Client: The target is a DUF6894 domain-containing protein from Sphingomonadales.

Target sequence: MADTYPPRSYYFHVRNGQGLIRDEEGQMVSPDKSIRQIAIEGARSVMAADVLEGFLDLSGQIEVDDDRHATILTVRFDEAIVMK

Starting minibinder: MTFEEQVAALMRDFVRRNPGLGDLELIEARYELTIAYRRFLQEKFGDDDRDVSEAEFEALKAEFERQQ

A model of the two together, with the target as the first chain:
Amino acid sequence: MADTYPPRSYYFHVRNGQGLIRDEEGQMVSPDKSIRQIAIEGARSVMAADVLEGFLDLSGQIEVDDDRHATILTVRFDEAIVMK
Amino acid sequence: MTFEEQVAALMRDFVRRNPGLGDLELIEARYELTIAYRRFLQEKFGDDDRDVSEAEFEALKAEFERQQ
Repeated sequence: MADTYPPRSYYFHVRNGQGLIRDEEGQMVSPDKSIRQIAIEGARSVMAADVLEGFLDLSGQIEVDDDRHATILTVRFDEAIVMK
Repeated sequence: MTFEEQVAALMRDFVRRNPGLGDLELIEARYELTIAYRRFLQEKFGDDDRDVSEAEFEALKAEFERQQ
């Protein structure tokens, strides 16, 4: 058995006031990266893009599916930031 | 082609033309592309939930990309 693991496909869907924005193609993620950390940073990036457009929707979330299309993680936008 | 299929095709082309995008850049680009294309369809047709043929999509894609 090989000691290294190949990258796997993950699907990072965005759910917010715009509805569900599906990641149809997915993206290959190295096994040494944290899917949760990517989703957290992805949520922050989506919120930052929204802020540049003049709004912020804390009700959104990133829904992560694995390559069998089972949801393995959900990160809410309000979990990805600290309000001060 | 549904809206989702149209966006997926646009995103495939975007990734092909921009190799080396990191994990976060893909998430951000997909979000921004989806929002921009939805706006484009809304402006052109008055809705963003329109099924189109592959031929029609190629024309829409060309017009959309010209505006980017």

Consultant: All the structures and binding outcomes here are computed predictions, and none has been measured.

Client: What happens with the binder mutations A8R and L24Y?

Consultant: They are predicted to weaken binding greatly. In the parent, A8 on helix 1 rests against target E24, and L24 on helix 2 against target E41. The variant cannot be placed reliably on the target. The larger side chains may crowd the interface, but either mutation could be responsible.

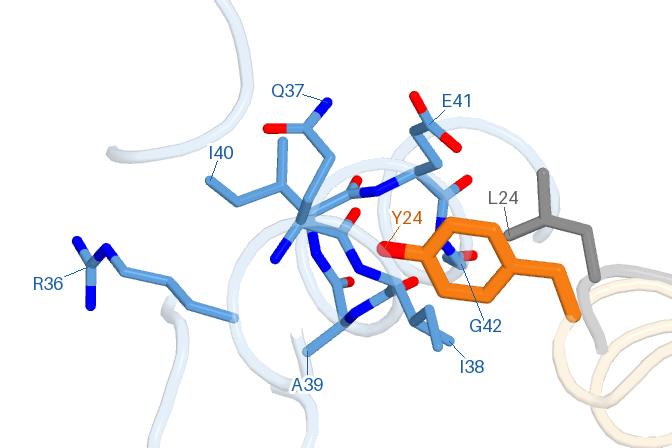
L24Y overlaid on the parent's pose near target I38, E41 and G42, with the old side chain gray, the new one orange and target residues blue. These views use one predicted model apiece and draw its polar contacts as dashes; the text follows the consensus of the predictions, so the two can differ.

Client: What about R12E?

Consultant: Predicted binding weakens. Binder R12, on helix 1, forms a salt bridge with target E25, whereas glutamate hardly reaches it. An acid probably suits this acidic target loop poorly.

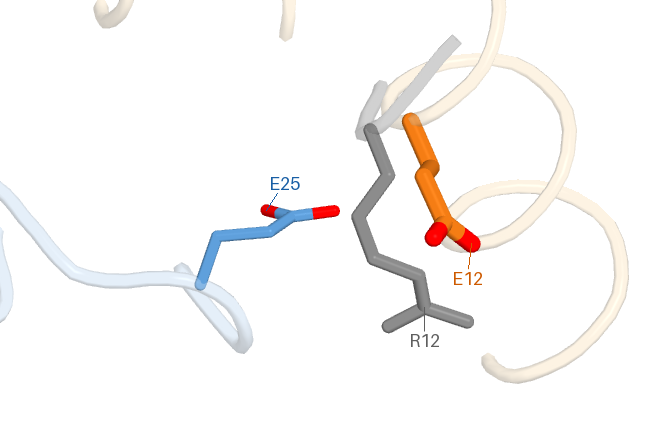
R12E beside target E25.

Client: And L26T with Y31M?

Consultant: Expect much weaker binding, with no dependable docked arrangement. On the parent's helix 2, L26 touches target Q27, while Y31 nestles among target V14, I21, V46 and A49 and hydrogen-bonds to N16 and D50. Methionine lacks both the ring and the hydroxyl, a plausible cause, though L26T may contribute.

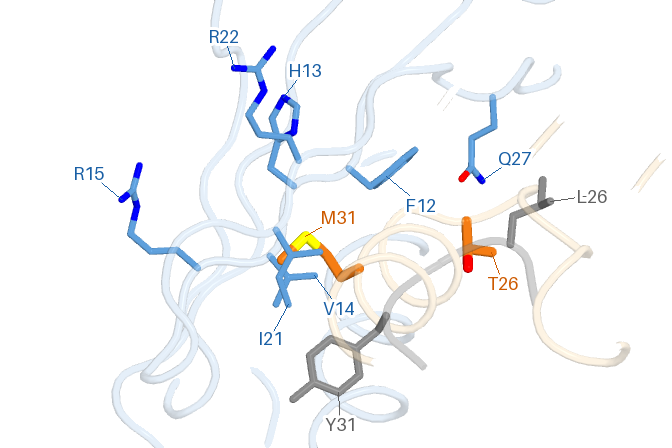
Y31M and L26T overlaid on the parent's pose near target V14, I21 and Q27.

Client: How does I27L fare?

Consultant: It is predicted to weaken binding. Both side chains meet target F12 and G42, but farther along helix 2, binder I35 and R38 lose their contacts with target Q18. Leucine's different branching may alter how the helix sits.

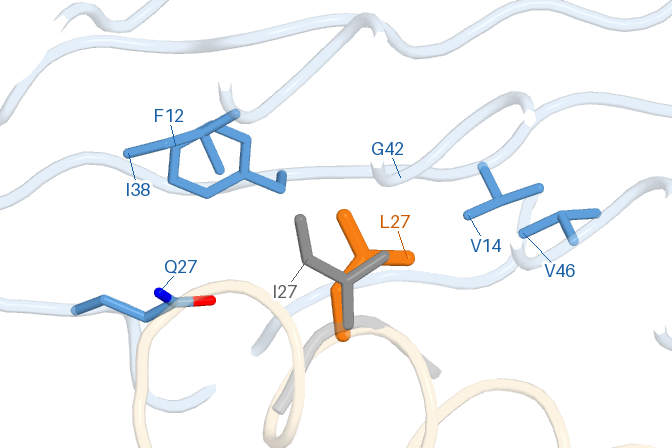
I27L among target F12, V14, G42 and V46.

Client: What do L24K and R30I do?

Consultant: They weaken modelled binding. Binder R30 had a salt bridge to target D23 and a hydrogen bond to Q27. The variant docks differently, with its I30 against target V51, L56 and I81, and its K24 without a lasting partner. Losing the charge pair may release the original arrangement.

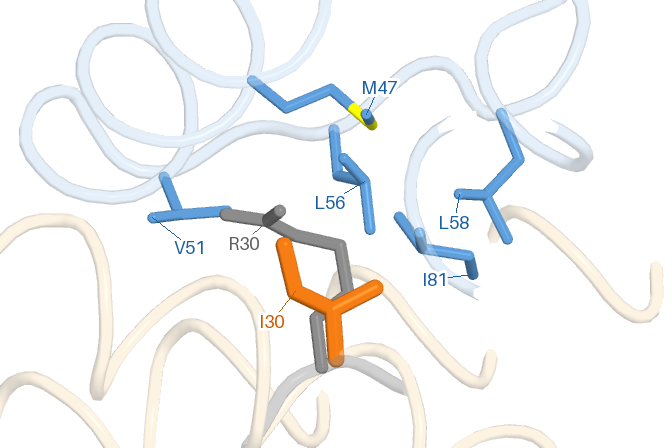
R30I near target V51, L56 and I81, with the parent overlaid on the variant's pose.

Client: What about D23E in the binder?

Consultant: Predicted binding is essentially unchanged, so the starting design remains the parent. Either acid, early in helix 2, touches target I38 and forms a salt bridge with K33. A backbone hydrogen bond to target Q27 gives way to simple contact.

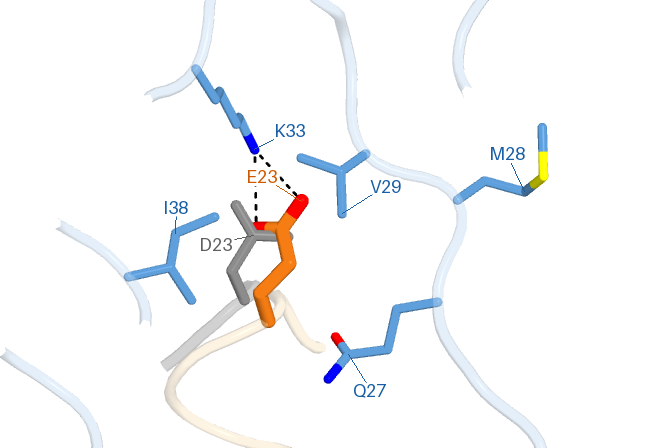
D23E beside target Q27, K33 and I38.

Client: And D23S at the same position?

Consultant: This is predicted to strengthen binding, and the variant becomes the parent. Serine stays against target I38 but gives up the bonds to K33 and Q27. Elsewhere, binder R30 gains contact with target I21, and binder R12 loses its bridge to target E25. These contacts don't readily explain the gain, though they suggest the K33 bridge is dispensable.

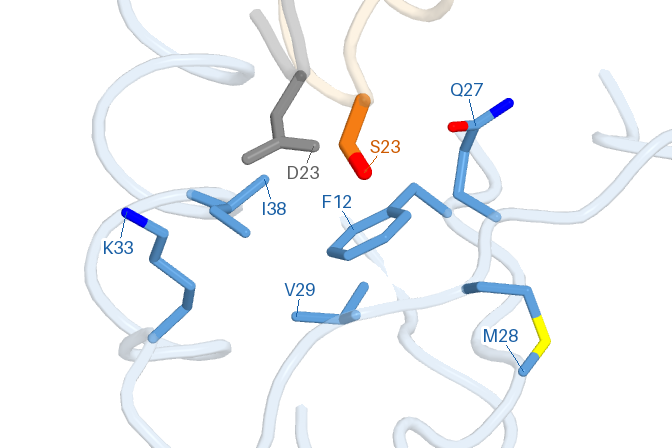
D23S beside target Q27, K33 and I38.

Client: What comes of V15R with L24S?

Consultant: Computed binding strengthens, and both mutations carry forward. Binder V15 on helix 1 only grazed target E25; arginine forms a salt bridge with it, and binder R12 regains its own. S24 keeps leucine's contact with target E41. Some contacts go, including a bridge from binder R39 to target E53. Better charge matching at E25 is a reasonable explanation, but neither mutation is tested alone.

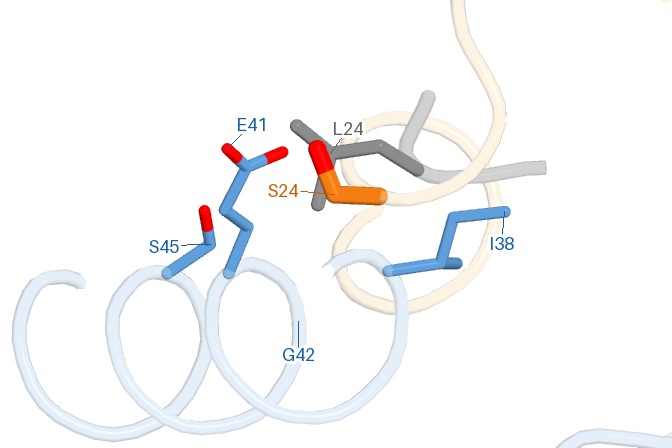
L24S near target I38, E41, G42 and S45.

Client: How about E28D, R30M, Y31D and I35E together?

Consultant: Binding is predicted to be far weaker, and no trustworthy placement emerges. The parent's E28 lies against target S45 and A49, and its I35 against target Q18. The mutations remove the arginine that pairs with target D23 and the tyrosine that bonds to N16 and D50. Adding acids opposite an acidic surface probably compounds those losses.

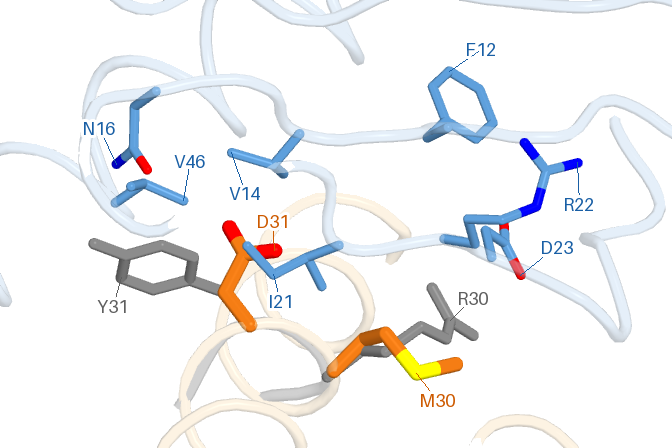
Y31D and R30M overlaid on the parent's pose near target N16, I21, D23 and V46.

Client: And A8K with I27E?

Consultant: That pair sharply weakens predicted binding and leaves the docking uncertain. Binder A8 only brushes target E25, while I27 covers target F12 and G42. Burying a charge on that nonpolar patch is likely costly, although A8K cannot be cleared.

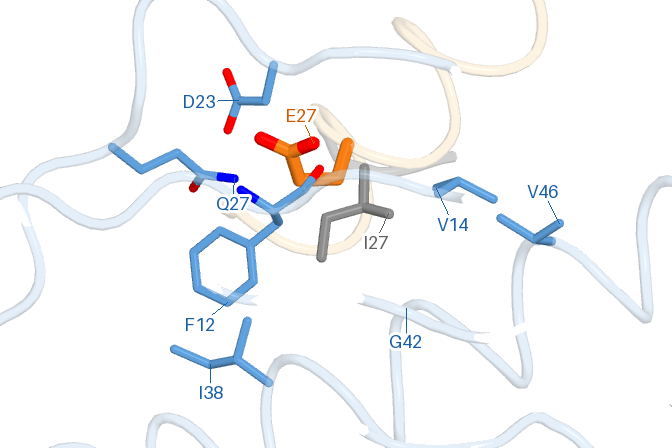
I27E overlaid on the parent's pose near target F12, I38 and G42.

Client: What about E4D, S23P, E28R and I35L?

Consultant: Together they are predicted to strengthen binding, giving a new parent. The partners hardly change. Binder D4 still meets target E24, despite their like charges. P23 keeps the contact with target I38 and the backbone hydrogen bond that serine makes to Q27 in the parent. R28 lies against target S45 and A49, and L35 against target Q18. Proline may steady the start of helix 2, and arginine may suit the target's negative charge, but the credit cannot be assigned.

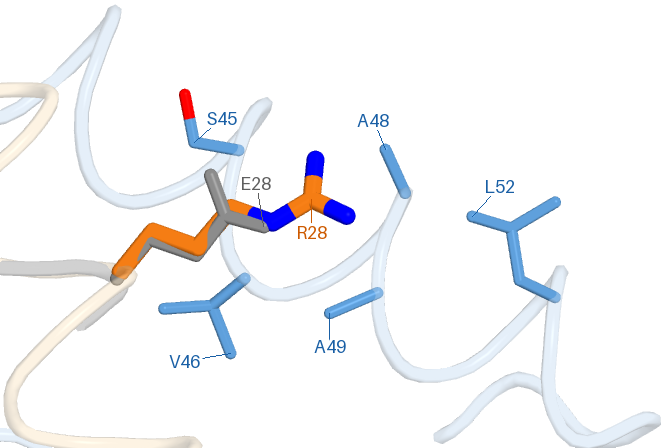
E28R near target S45, A48 and A49.

Client: What follows from I27R, R30K, E32L and L35A?

Consultant: Modelled binding falls steeply. The binder shifts, and its R27, still touching target F12, takes over the salt bridge to target D23. Binder K30 turns to target I21 and the R22 backbone. L32 keeps glutamate's contact with target A49, while A35 loses hold of target Q18. A charge at position 27 may disturb the fit even when it finds a partner.

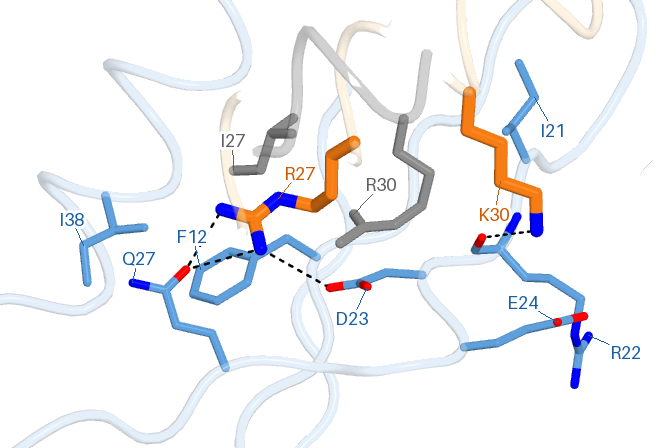
I27R and R30K near target F12, I21, R22 and D23.

Client: And L21G with R30K?

Consultant: The prediction is weaker binding. Binder position 21, in a loop, has no persistent target contact either way. K30 only skims target residues I21 through E24, losing arginine's bridge to D23. That loss may matter, and glycine may also loosen the binder's loop.

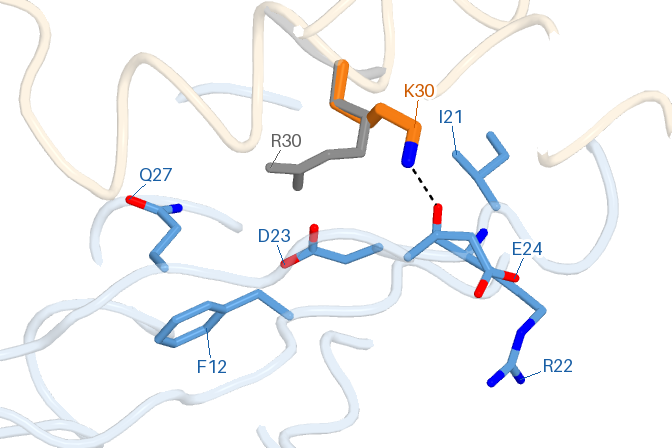
R30K beside target I21, R22, D23 and E24.

Client: How do R28L and Y31E fare?

Consultant: They are expected to weaken binding. Binder L28 keeps target S45 and trades A49 for V46. Binder E31 still touches target I21 and V46, but loses tyrosine's hydrogen bonds and brings a like charge near D50, a likely penalty. Binder E32, L35 and R38 also lose their contacts.

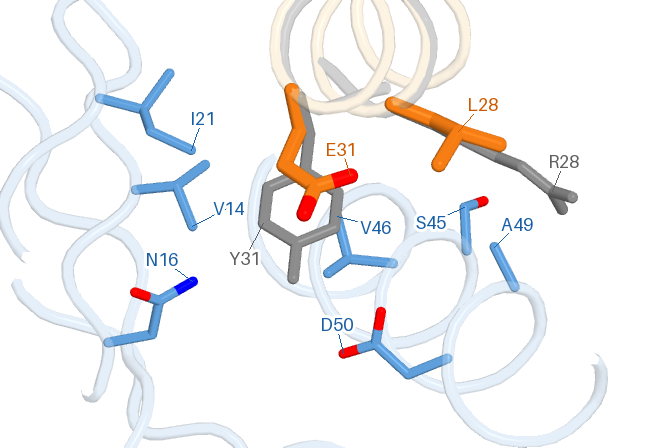
Y31E and R28L near target N16, S45, V46 and D50.

Client: What about L26A with I27M?

Consultant: Predicted binding holds about level, so the parent stays. Binder A26 loses leucine's contact with target Q27, while M27 keeps target F12 and G42 and also reaches I38 and I62. The patch seems to accept a flexible nonpolar chain, though gains and losses may be cancelling.

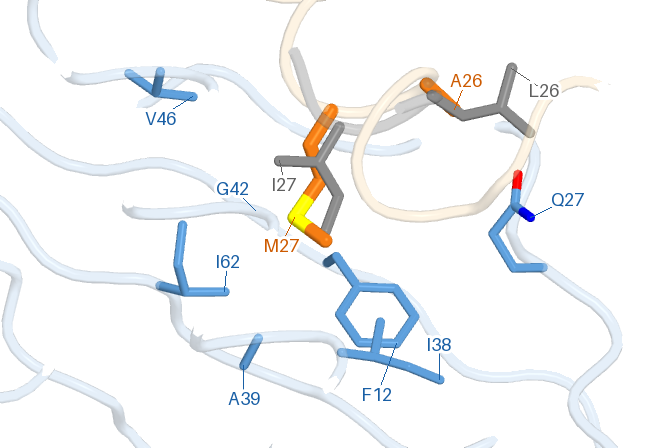
I27M and L26A near target F12, Q27, I38 and I62.

Client: And M11W with R30K?

Consultant: Computed binding is much the same, and neither mutation is kept. On helix 1, binder W11 reaches target E25, where methionine had no stable contact. K30 gives up target D23 for a salt bridge with E24 and a hydrogen bond to the R22 backbone, while binder D4 leaves target E24. The new contacts may compensate for losing arginine.

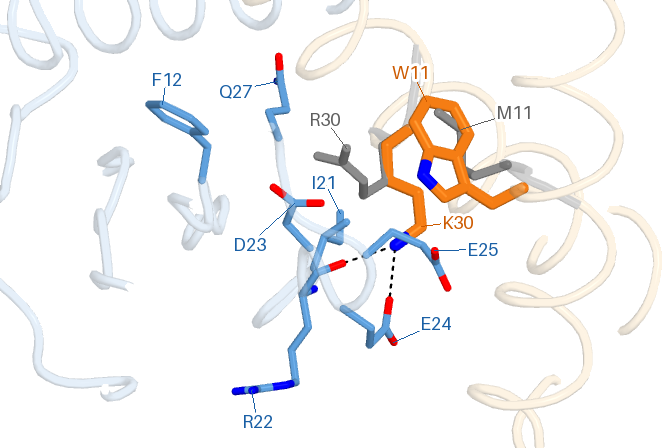
R30K and M11W near target R22, D23, E24 and E25.

Client: Which design comes out best overall?

Consultant: The one carrying E4D, V15R, D23P (by way of serine), L24S, E28R and I35L. It is predicted to bind far more strongly than the starting design, with a confidently modelled interface.

Final sequence: MTFDEQVAALMRDFRRRNPGLGPSELIRARYELTLAYRRFLQEKFGDDDRDVSEAEFEALKAEFERQQ

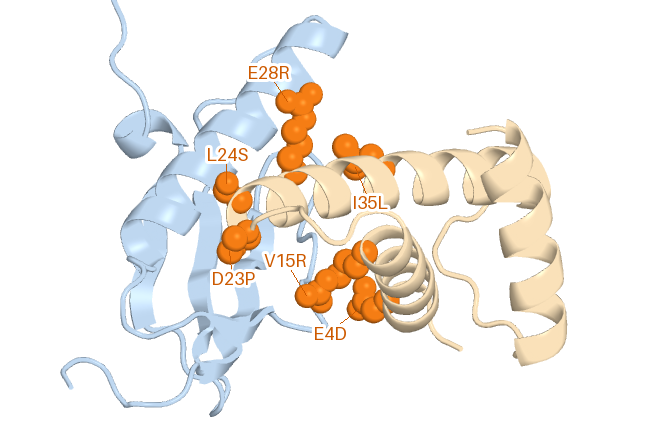
The final complex, with the target pale blue, the binder pale orange and side chains that differ from the start as orange spheres.

Client: So what does this target want from a binder?

Consultant: The predictions favor an interface carried by helix 2. Binder position 27 suits a nonpolar side chain against target F12 and G42, and shape matters: isoleucine does better than leucine, and methionine is tolerated alongside L26A. Position 31 favors tyrosine, with its ring among target V14, I21 and V46 and hydrogen bonds to N16 and D50. Position 30 favors arginine facing target D23; lysine breaks even only alongside M11W.

Around that core, the predictions favor binder arginines at 12 and 15 near target E25, serine or proline over an acid at 23, and leucine or isoleucine at 35 against target Q18. Binder S24 and R28 belong to improved variants, though their own contributions are unknown. The predictions argue against an acid at binder position 12 or 31, either charge at 27, and possibly long basic side chains at 8. Of those warnings, only the one at 12 rests on a mutation tested alone.